User: The target is an unannotated protein from an unclassified Lentimonas, possibly a single domain of it.

Target sequence: MTGTLQRAGESIALEGVAWMDHEISSSQLGSELEGWDWTAIQLDDGTEVKAYRLRGPSEQSDPWSAVYWIDADAQVTSVYAKDFTWEALDRWRSPDTDVVYPTRVRIRAMHPTTGTECIYELRPLLAKQEFIGNDAENAYWEGACEVFNAAGERIGVAYLELAGYSGGLSGKLN

Starting minibinder sequence: ETILTLDSPDFSVVYNDEDNSATVTTDDDGDFELLAALRPVSDSADADDVYILRVVKKGDVATGQLYN

The two are predicted to dock like this:
Amino acid sequence: MTGTLQRAGESIALEGVAWMDHEISSSQLGSELEGWDWTAIQLDDGTEVKAYRLRGPSEQSDPWSAVYWIDADAQVTSVYAKDFTWEALDRWRSPDTDVVYPTRVRIRAMHPTTGTECIYELRPLLAKQEFIGNDAENAYWEGACEVFNAAGERIGVAYLELAGYSGGLSGKLN
Amino acid sequence: ETILTLDSPDFSVVYNDEDNSATVTTDDDGDFELLAALRPVSDSADADDVYILRVVKKGDVATGQLYN
Repeated sequence: MTGTLQRAGESIALEGVAWMDHEISSSQLGSELEGWDWTAIQLDDGTEVKAYRLRGPSEQSDPWSAVYWIDADAQVTSVYAKDFTWEALDRWRSPDTDVVYPTRVRIRAMHPTTGTECIYELRPLLAKQEFIGNDAENAYWEGACEVFNAAGERIGVAYLELAGYSGGLSGKLN
Repeated sequence: ETILTLDSPDFSVVYNDEDNSATVTTDDDGDFELLAALRPVSDSADADDVYILRVVKKGDVATGQLYN
């Protein structure tokens, strides 16, 4: 994807990535959930990784939390809650809402086909990627991230959604 | 006034920060959210030159929000 930024008589050529989502809200499934965290990772090798962390009471991960690997041939491999971890490495407090989001994330999973441990560390491109809808109780964080491996090498880009940290779908951070 | 233009094979966007308006050209008439992350093509030394555009389209109306 390419672009241009025009400002003060200057034109700056840009390049980058984009994500488009046609589902704007979650279903009403899991009324016992306090929130959800979701990522779509695009690795430089052409693999897509989608990961879902459904948050139950007291930080308990719901059994339907999952990681999906989608290779270039659209072959899908998955693991569920007990076979991967989702860890907050850092947090960001919004100056607009005072909500605290775990915006730096490490996902660790054992790939069931290869037996390889996969580590995806998501680092936000900007801290301030909060969306505040017309309903002030429904703030959430949706942001572009870079993805790093255990060795600290950049291996891709990601979209990260952190929902249920505000008052609307209140998840309490411990 | 900042005008941000995005081009891909599947869509184009023109965003203006004075009114947060967005004009989206796409074959998809449905509602969507778009998040774009962009950097200058040049060898700029500025790590702070990251532009994040969020566009929300509901019906025939699209609006944007630019972060940097």

All structures and binding changes here are computed predictions, not lab measurements.

What happens when the binder gets E to H at position 33 and L to M at position 38?

Model: Predicted affinity increases, and this variant becomes the template, the design that further substitutions build on. The binder's E33 puts a negative charge beside the target's E142. H33 keeps the backbone hydrogen bond to target D21, bonds to E142 and rests against F131, plausibly turning repulsion into attraction. Binder M38 meets the same target residues as the leucine, though its share of the gain cannot be separated.

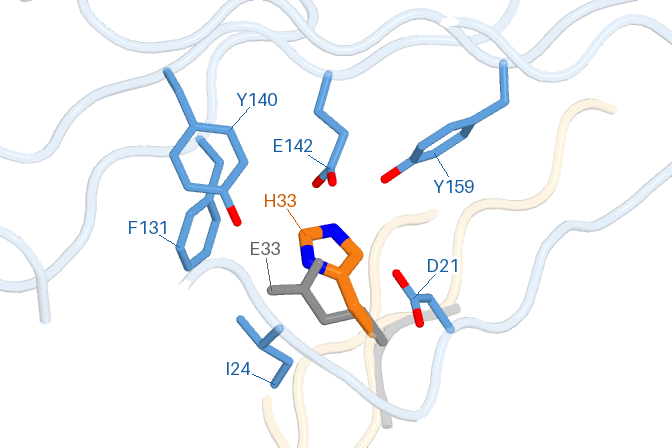
E to H at position 33 near target D21, F131 and E142, with the old side chain gray, the new one orange and target residues blue. The close-ups each come from a single predicted structure, whose polar contacts are dashed; the discussion ignores those that don't recur across predictions.

User: What about T to R at position 2 with I to M at position 52?

Model: The variant underperforms the template in silico. Binder R2 lacks the threonine's hydrogen bond to target R7 and brings like charges together. Binder M52 reaches further, to target G143 and A144, but the binder's R54 loses its bond to the target's Q129 backbone. Either substitution could be responsible.

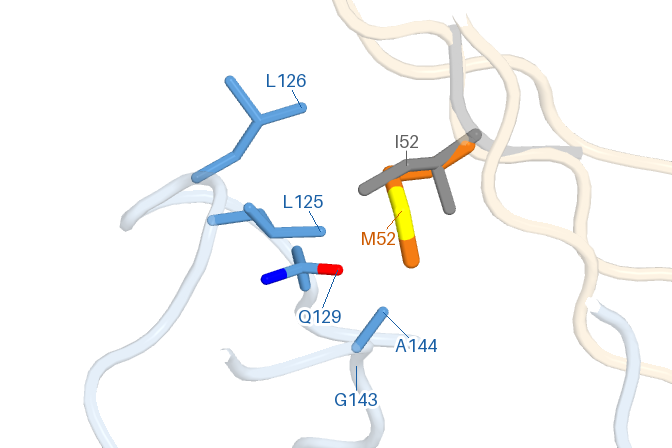
I to M at position 52, with target L126, Q129, G143 and A144.

User: And L to I at position 35 with I to T at position 52?

Model: This is expected to be a weaker binder. Although I35 adds contacts with target W19 and E142, the smaller, more polar T52 no longer reaches target Q129. Binder R54 also loses hydrogen bonds to the target backbone, and these losses may outweigh the added packing.

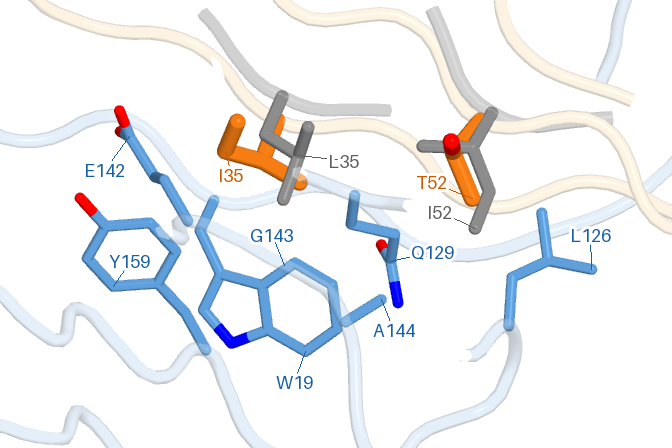
L to I at position 35 and I to T at position 52, with target W19, L126, Q129 and Y159.

User: Suppose we combine F to Y at position 32, L to G at 34, A to R at 37 and Y to R at 67?

Model: Predicted affinity decreases sharply. Binder G34 gives up the leucine's packing against target M20, and glycine may loosen this strand, which pairs with the target. Binder R37 brings a charge beside target Y159, while the bond between binder H33 and target E142 disappears. No single substitution can be assigned the blame.

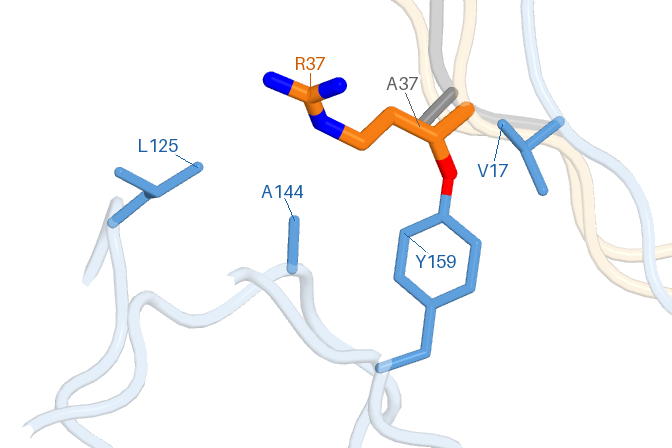
A to R at position 37, with target V17, L125, A144 and Y159.

User: How does F to Y at position 32 fare with V to A at position 50?

Model: The pair is predicted to be harmless but no help, so the template stays. Binder Y32 still lies against target M20 but loses H22, and A50 loses the valine's contact with target L125. Neither lost contact appears essential.

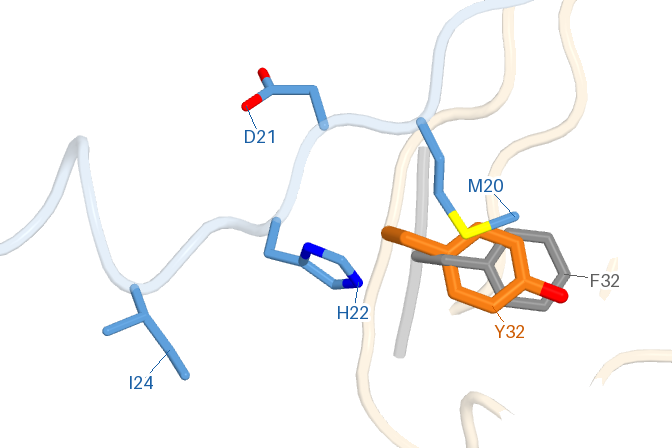
F to Y at position 32, with target M20 and H22.

User: What about H to T at position 33 and M to L at position 38?

Model: That variant is inferior by the score. Binder T33 keeps the backbone pairing with target D21 but loses the side-chain contacts with F131 and E142. Binder L38 keeps the methionine's partners, which suggests that histidine offers more than just the absence of a negative charge.

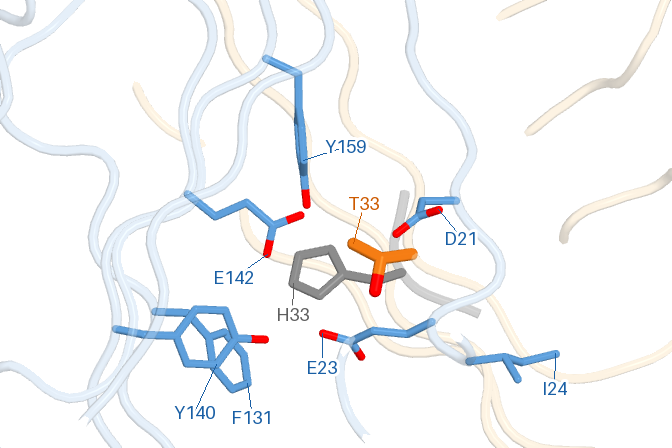
H to T at position 33, with target D21, F131 and E142.

User: And D to N at position 31 with A to L at position 37?

Model: This outperforms the template in silico, and both substitutions carry forward. The binder's A37 offers only a backbone bond to target V17. Leucine keeps it and reaches a hydrophobic patch formed by target W19, L125, A144 and V157. Covering that patch is the likelier source of the gain, since binder N31 only grazes the target in this prediction.

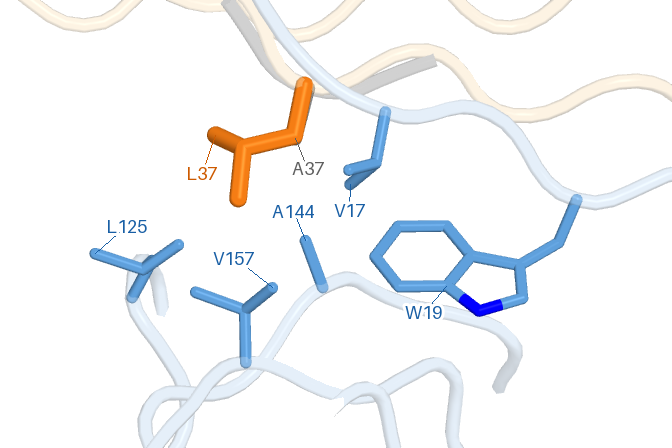
A to L at position 37, with target V17, W19, L125, A144 and V157.

User: What do M to Y at position 38 and Y to M at position 67 do?

Model: Predicted affinity is essentially unchanged, and neither is kept. Binder M38 spans target M1, T2, L14, E15 and G16, whereas tyrosine retains only L14. Binder M67 settles against target Q129, and binder R39 trades a salt bridge with target E146 for one with E15. Gains and losses may cancel.

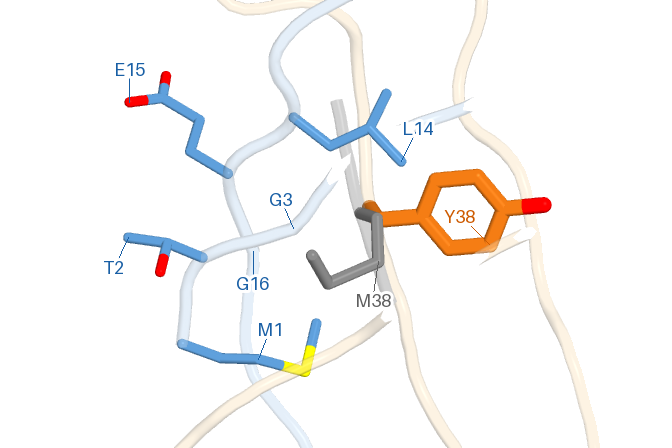
M to Y at position 38, with target M1, T2, L14, E15 and G16.

User: How about T to I at position 5 and H to R at position 33?

Model: Together they are predicted to be harmful. Binder position 5 keeps its backbone bond to target T4. R33 forms salt bridges with target D21, E142 and E161, yet loses the histidine's packing against F131. A compact ring may suit this site better than added charge, although the isoleucine could also be at fault.

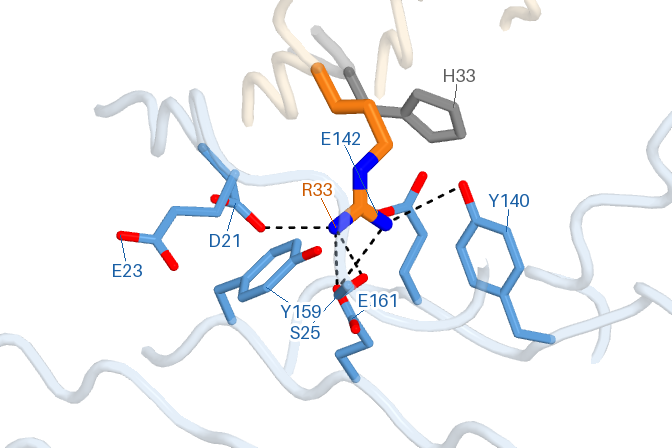
H to R at position 33, with target D21, Y140, E142 and E161.

User: What if H to T at position 33 comes with L to A at position 37?

Model: A much weaker binder is expected. Both positions keep their backbone bonds, but T33 loses target E23, F131, Y140 and E142, and A37 withdraws from the target's hydrophobic patch. Strand pairing alone seems unable to make up for these side chains.

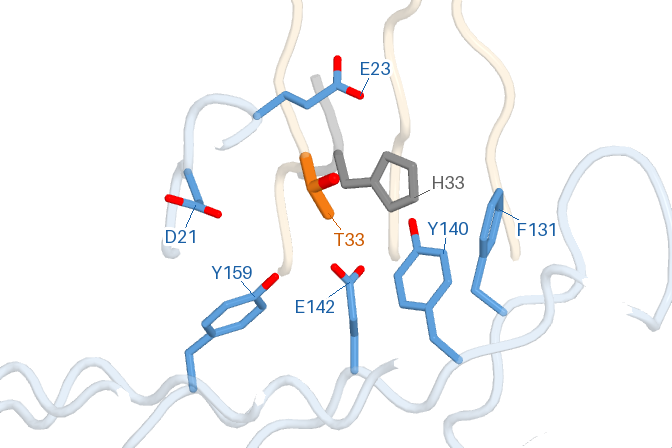
H to T at position 33, with target E23, F131, Y140 and E142.

User: Consider D to E at position 7, S to N at 42, A to G at 45 and Y to L at 67.

Model: The variant is superior by the score and becomes the template. Binder L67 nestles against target Q129, which the tyrosine only brushes. Binder E7 keeps the backbone bond to target T2, and loop positions 42 and 45 have no lasting target contact before or after. Some contacts elsewhere disappear, so the contacts do not clearly explain the gain.

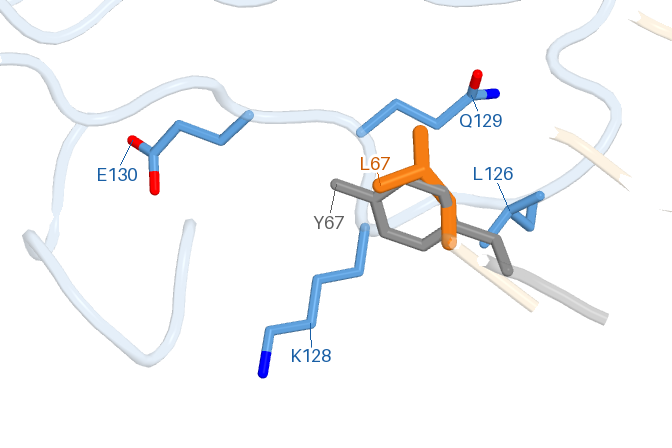
Y to L at position 67, with target L126, K128, Q129 and E130.

User: What about H to T at position 33, L to A at 37, M to L at 38 and V to I at 41?

Model: It underperforms badly in silico. Binder T33 loses target F131, Y140 and E142, A37 loses the patch around target W19, and L38 no longer reaches target T2 or G16. Binder I41 keeps the valine's contacts, so the other substitutions are the likelier causes.

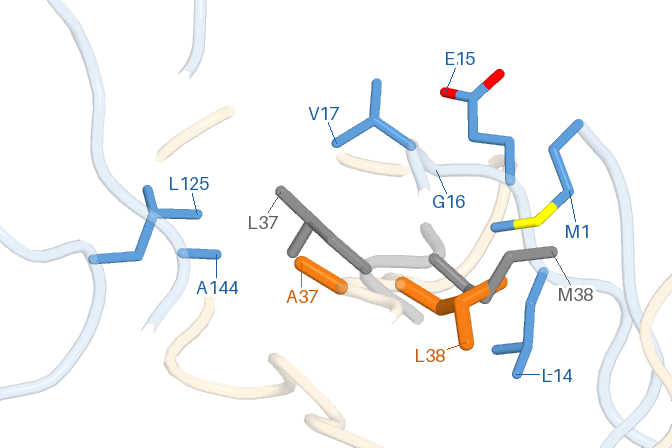
L to A at position 37 and M to L at position 38, with target M1, L14, V17, L125 and A144.

User: And T to W at position 2 with H to Q at position 33?

Model: There is a large decrease in predicted affinity. Binder Q33 preserves the hydrogen bonds to target Y140 and E142, but not the packing against F131 and E142, hinting again that the ring matters. However, binder W2 also loses the hydrogen bond to target R7, so the cost may be shared.

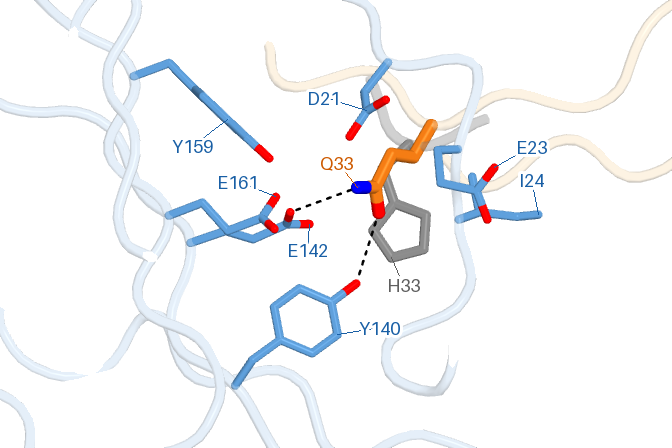
H to Q at position 33, with target D21, I24, Y140 and E142.

User: How do L to K at position 35 and N to A at position 68 fare?

Model: They are predicted to be very harmful. Binder L35 lies over target G143, A144 and Y159. Lysine bonds to the target's E142 backbone but leaves G143 and A144, and placing a charge on this largely nonpolar surface is probably costly. Binder position 68 only skims target L126 either way.

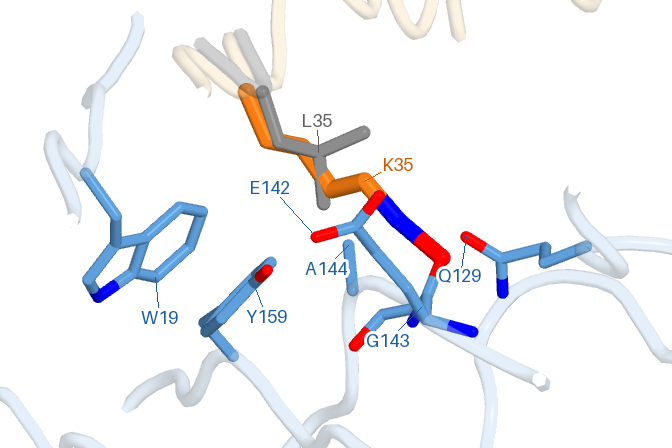
L to K at position 35, with target W19, E142, G143, A144 and Y159.

User: What about R to Y at position 39 and R to S at position 54?

Model: This variant is far inferior by the score. Binder R54 forms a salt bridge with target E142, leans on F131 and bonds to the backbone of Q129, E130 and E142. Serine loses all of that, which probably dominates. Binder Y39 keeps its backbone bond to target E15 and removes a like charge near R154, but any benefit is hidden.

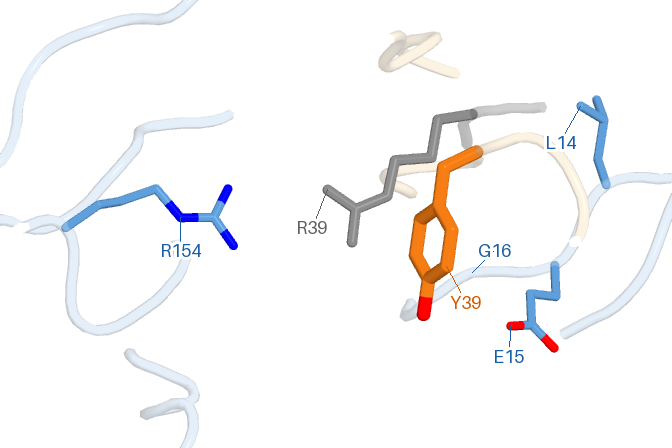
R to Y at position 39, with target L14, E15, G16 and R154.

User: And D to V at position 28 with Q to T at position 65?

Model: It performs on a par with the template in silico and is not adopted. Binder V28 exchanges the aspartate's hydrogen bond to target H22 for nonpolar contact with M20, perhaps an even trade. Binder position 65 has no consistent target contact with either residue.

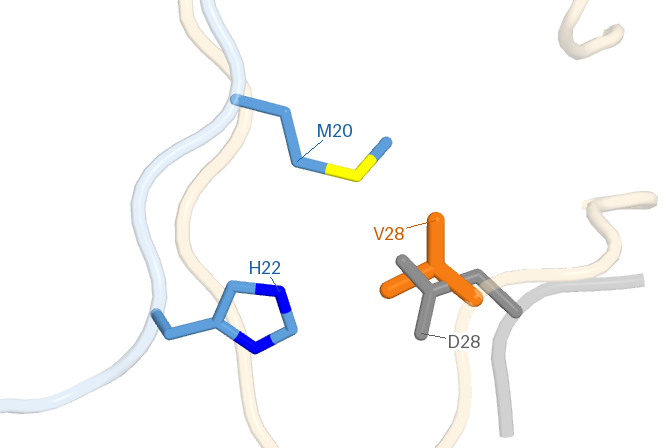
D to V at position 28, with target M20 and H22.

User: What do H to T at position 33 and M to L at position 38 do on the current template?

Model: Predicted affinity decreases, as it does on the earlier template. Binder T33 loses target F131, Y140 and E142, and L38 keeps only target M1 and L14. Binder R54 again loses bonds to the target backbone, so H33 may help position it.

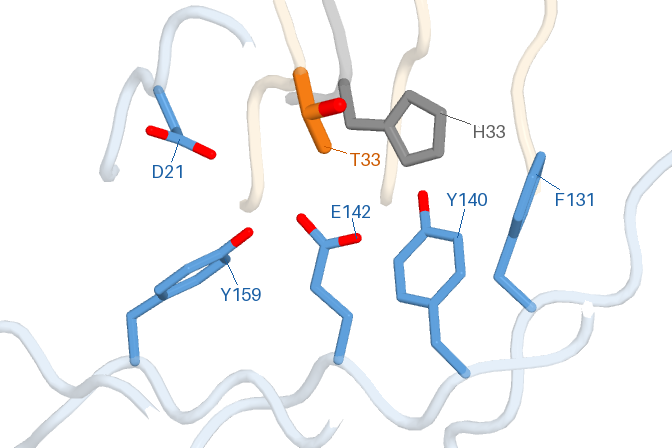
H to T at position 33, with target D21, F131, Y140 and E142.

User: How about N to D at position 31, H to T at 33, A to P at 47 and K to E at 58?

Model: This is expected to be a far weaker binder. The target's E23 loses its backbone pairing with binder N31 and its salt bridge with binder K58. T33 gains a hydrogen bond to that glutamate but lacks the histidine's side-chain contacts. Binder position 47 stays out of steady contact, and the individual costs cannot be separated.

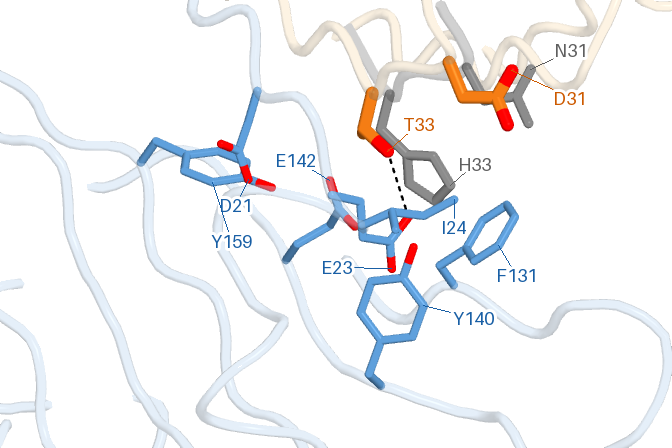
H to T at position 33 and N to D at position 31, with target D21, E23, F131 and E142.

User: Which design is best overall?

Model: The current template, whose predicted affinity is far above that of the start. It carries D to E at position 7, D to N at 31, E to H at 33, A to L at 37, L to M at 38, S to N at 42, A to G at 45 and Y to L at 67.

Its sequence is: ETILTLESPDFSVVYNDEDNSATVTTDDDGNFHLLALMRPVNDSGDADDVYILRVVKKGDVATGQLLN

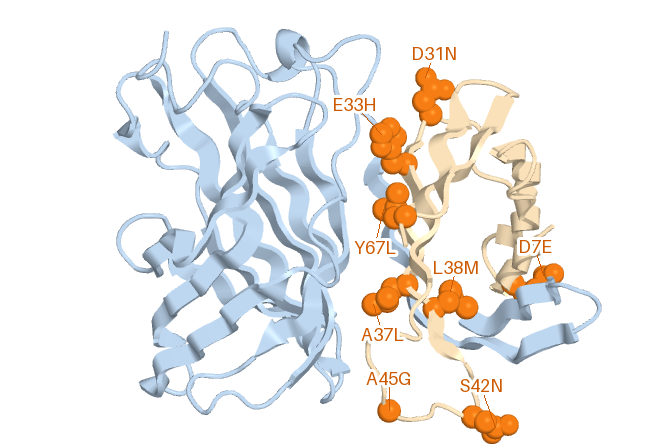
The final complex, with the target pale blue, the binder pale orange and side chains that differ from the start as orange spheres.

User: What does this target want from a binder?

Model: The predictions favor backbone pairing along two target stretches: binder positions 3, 5 and 7 with target Q6, T4 and T2, and the odd binder positions from 31 to 41 with target E23 back to A13.

On that frame, they favor histidine at 33 and arginine at 54, both engaging target F131 and E142. Leucines at 35 and 37 suit the nonpolar surface around target A144. Binder positions 28, 32, 38 and 67 appear more tolerant.

They disfavor glutamate, threonine, glutamine or arginine at 33, a charge at 35 or 37, and short side chains at 37 or 54. Variants replacing the binder's T2, I52 or K58, or putting glycine at 34, also underperform in silico. Because every variant combines substitutions, each of these preferences is an inference.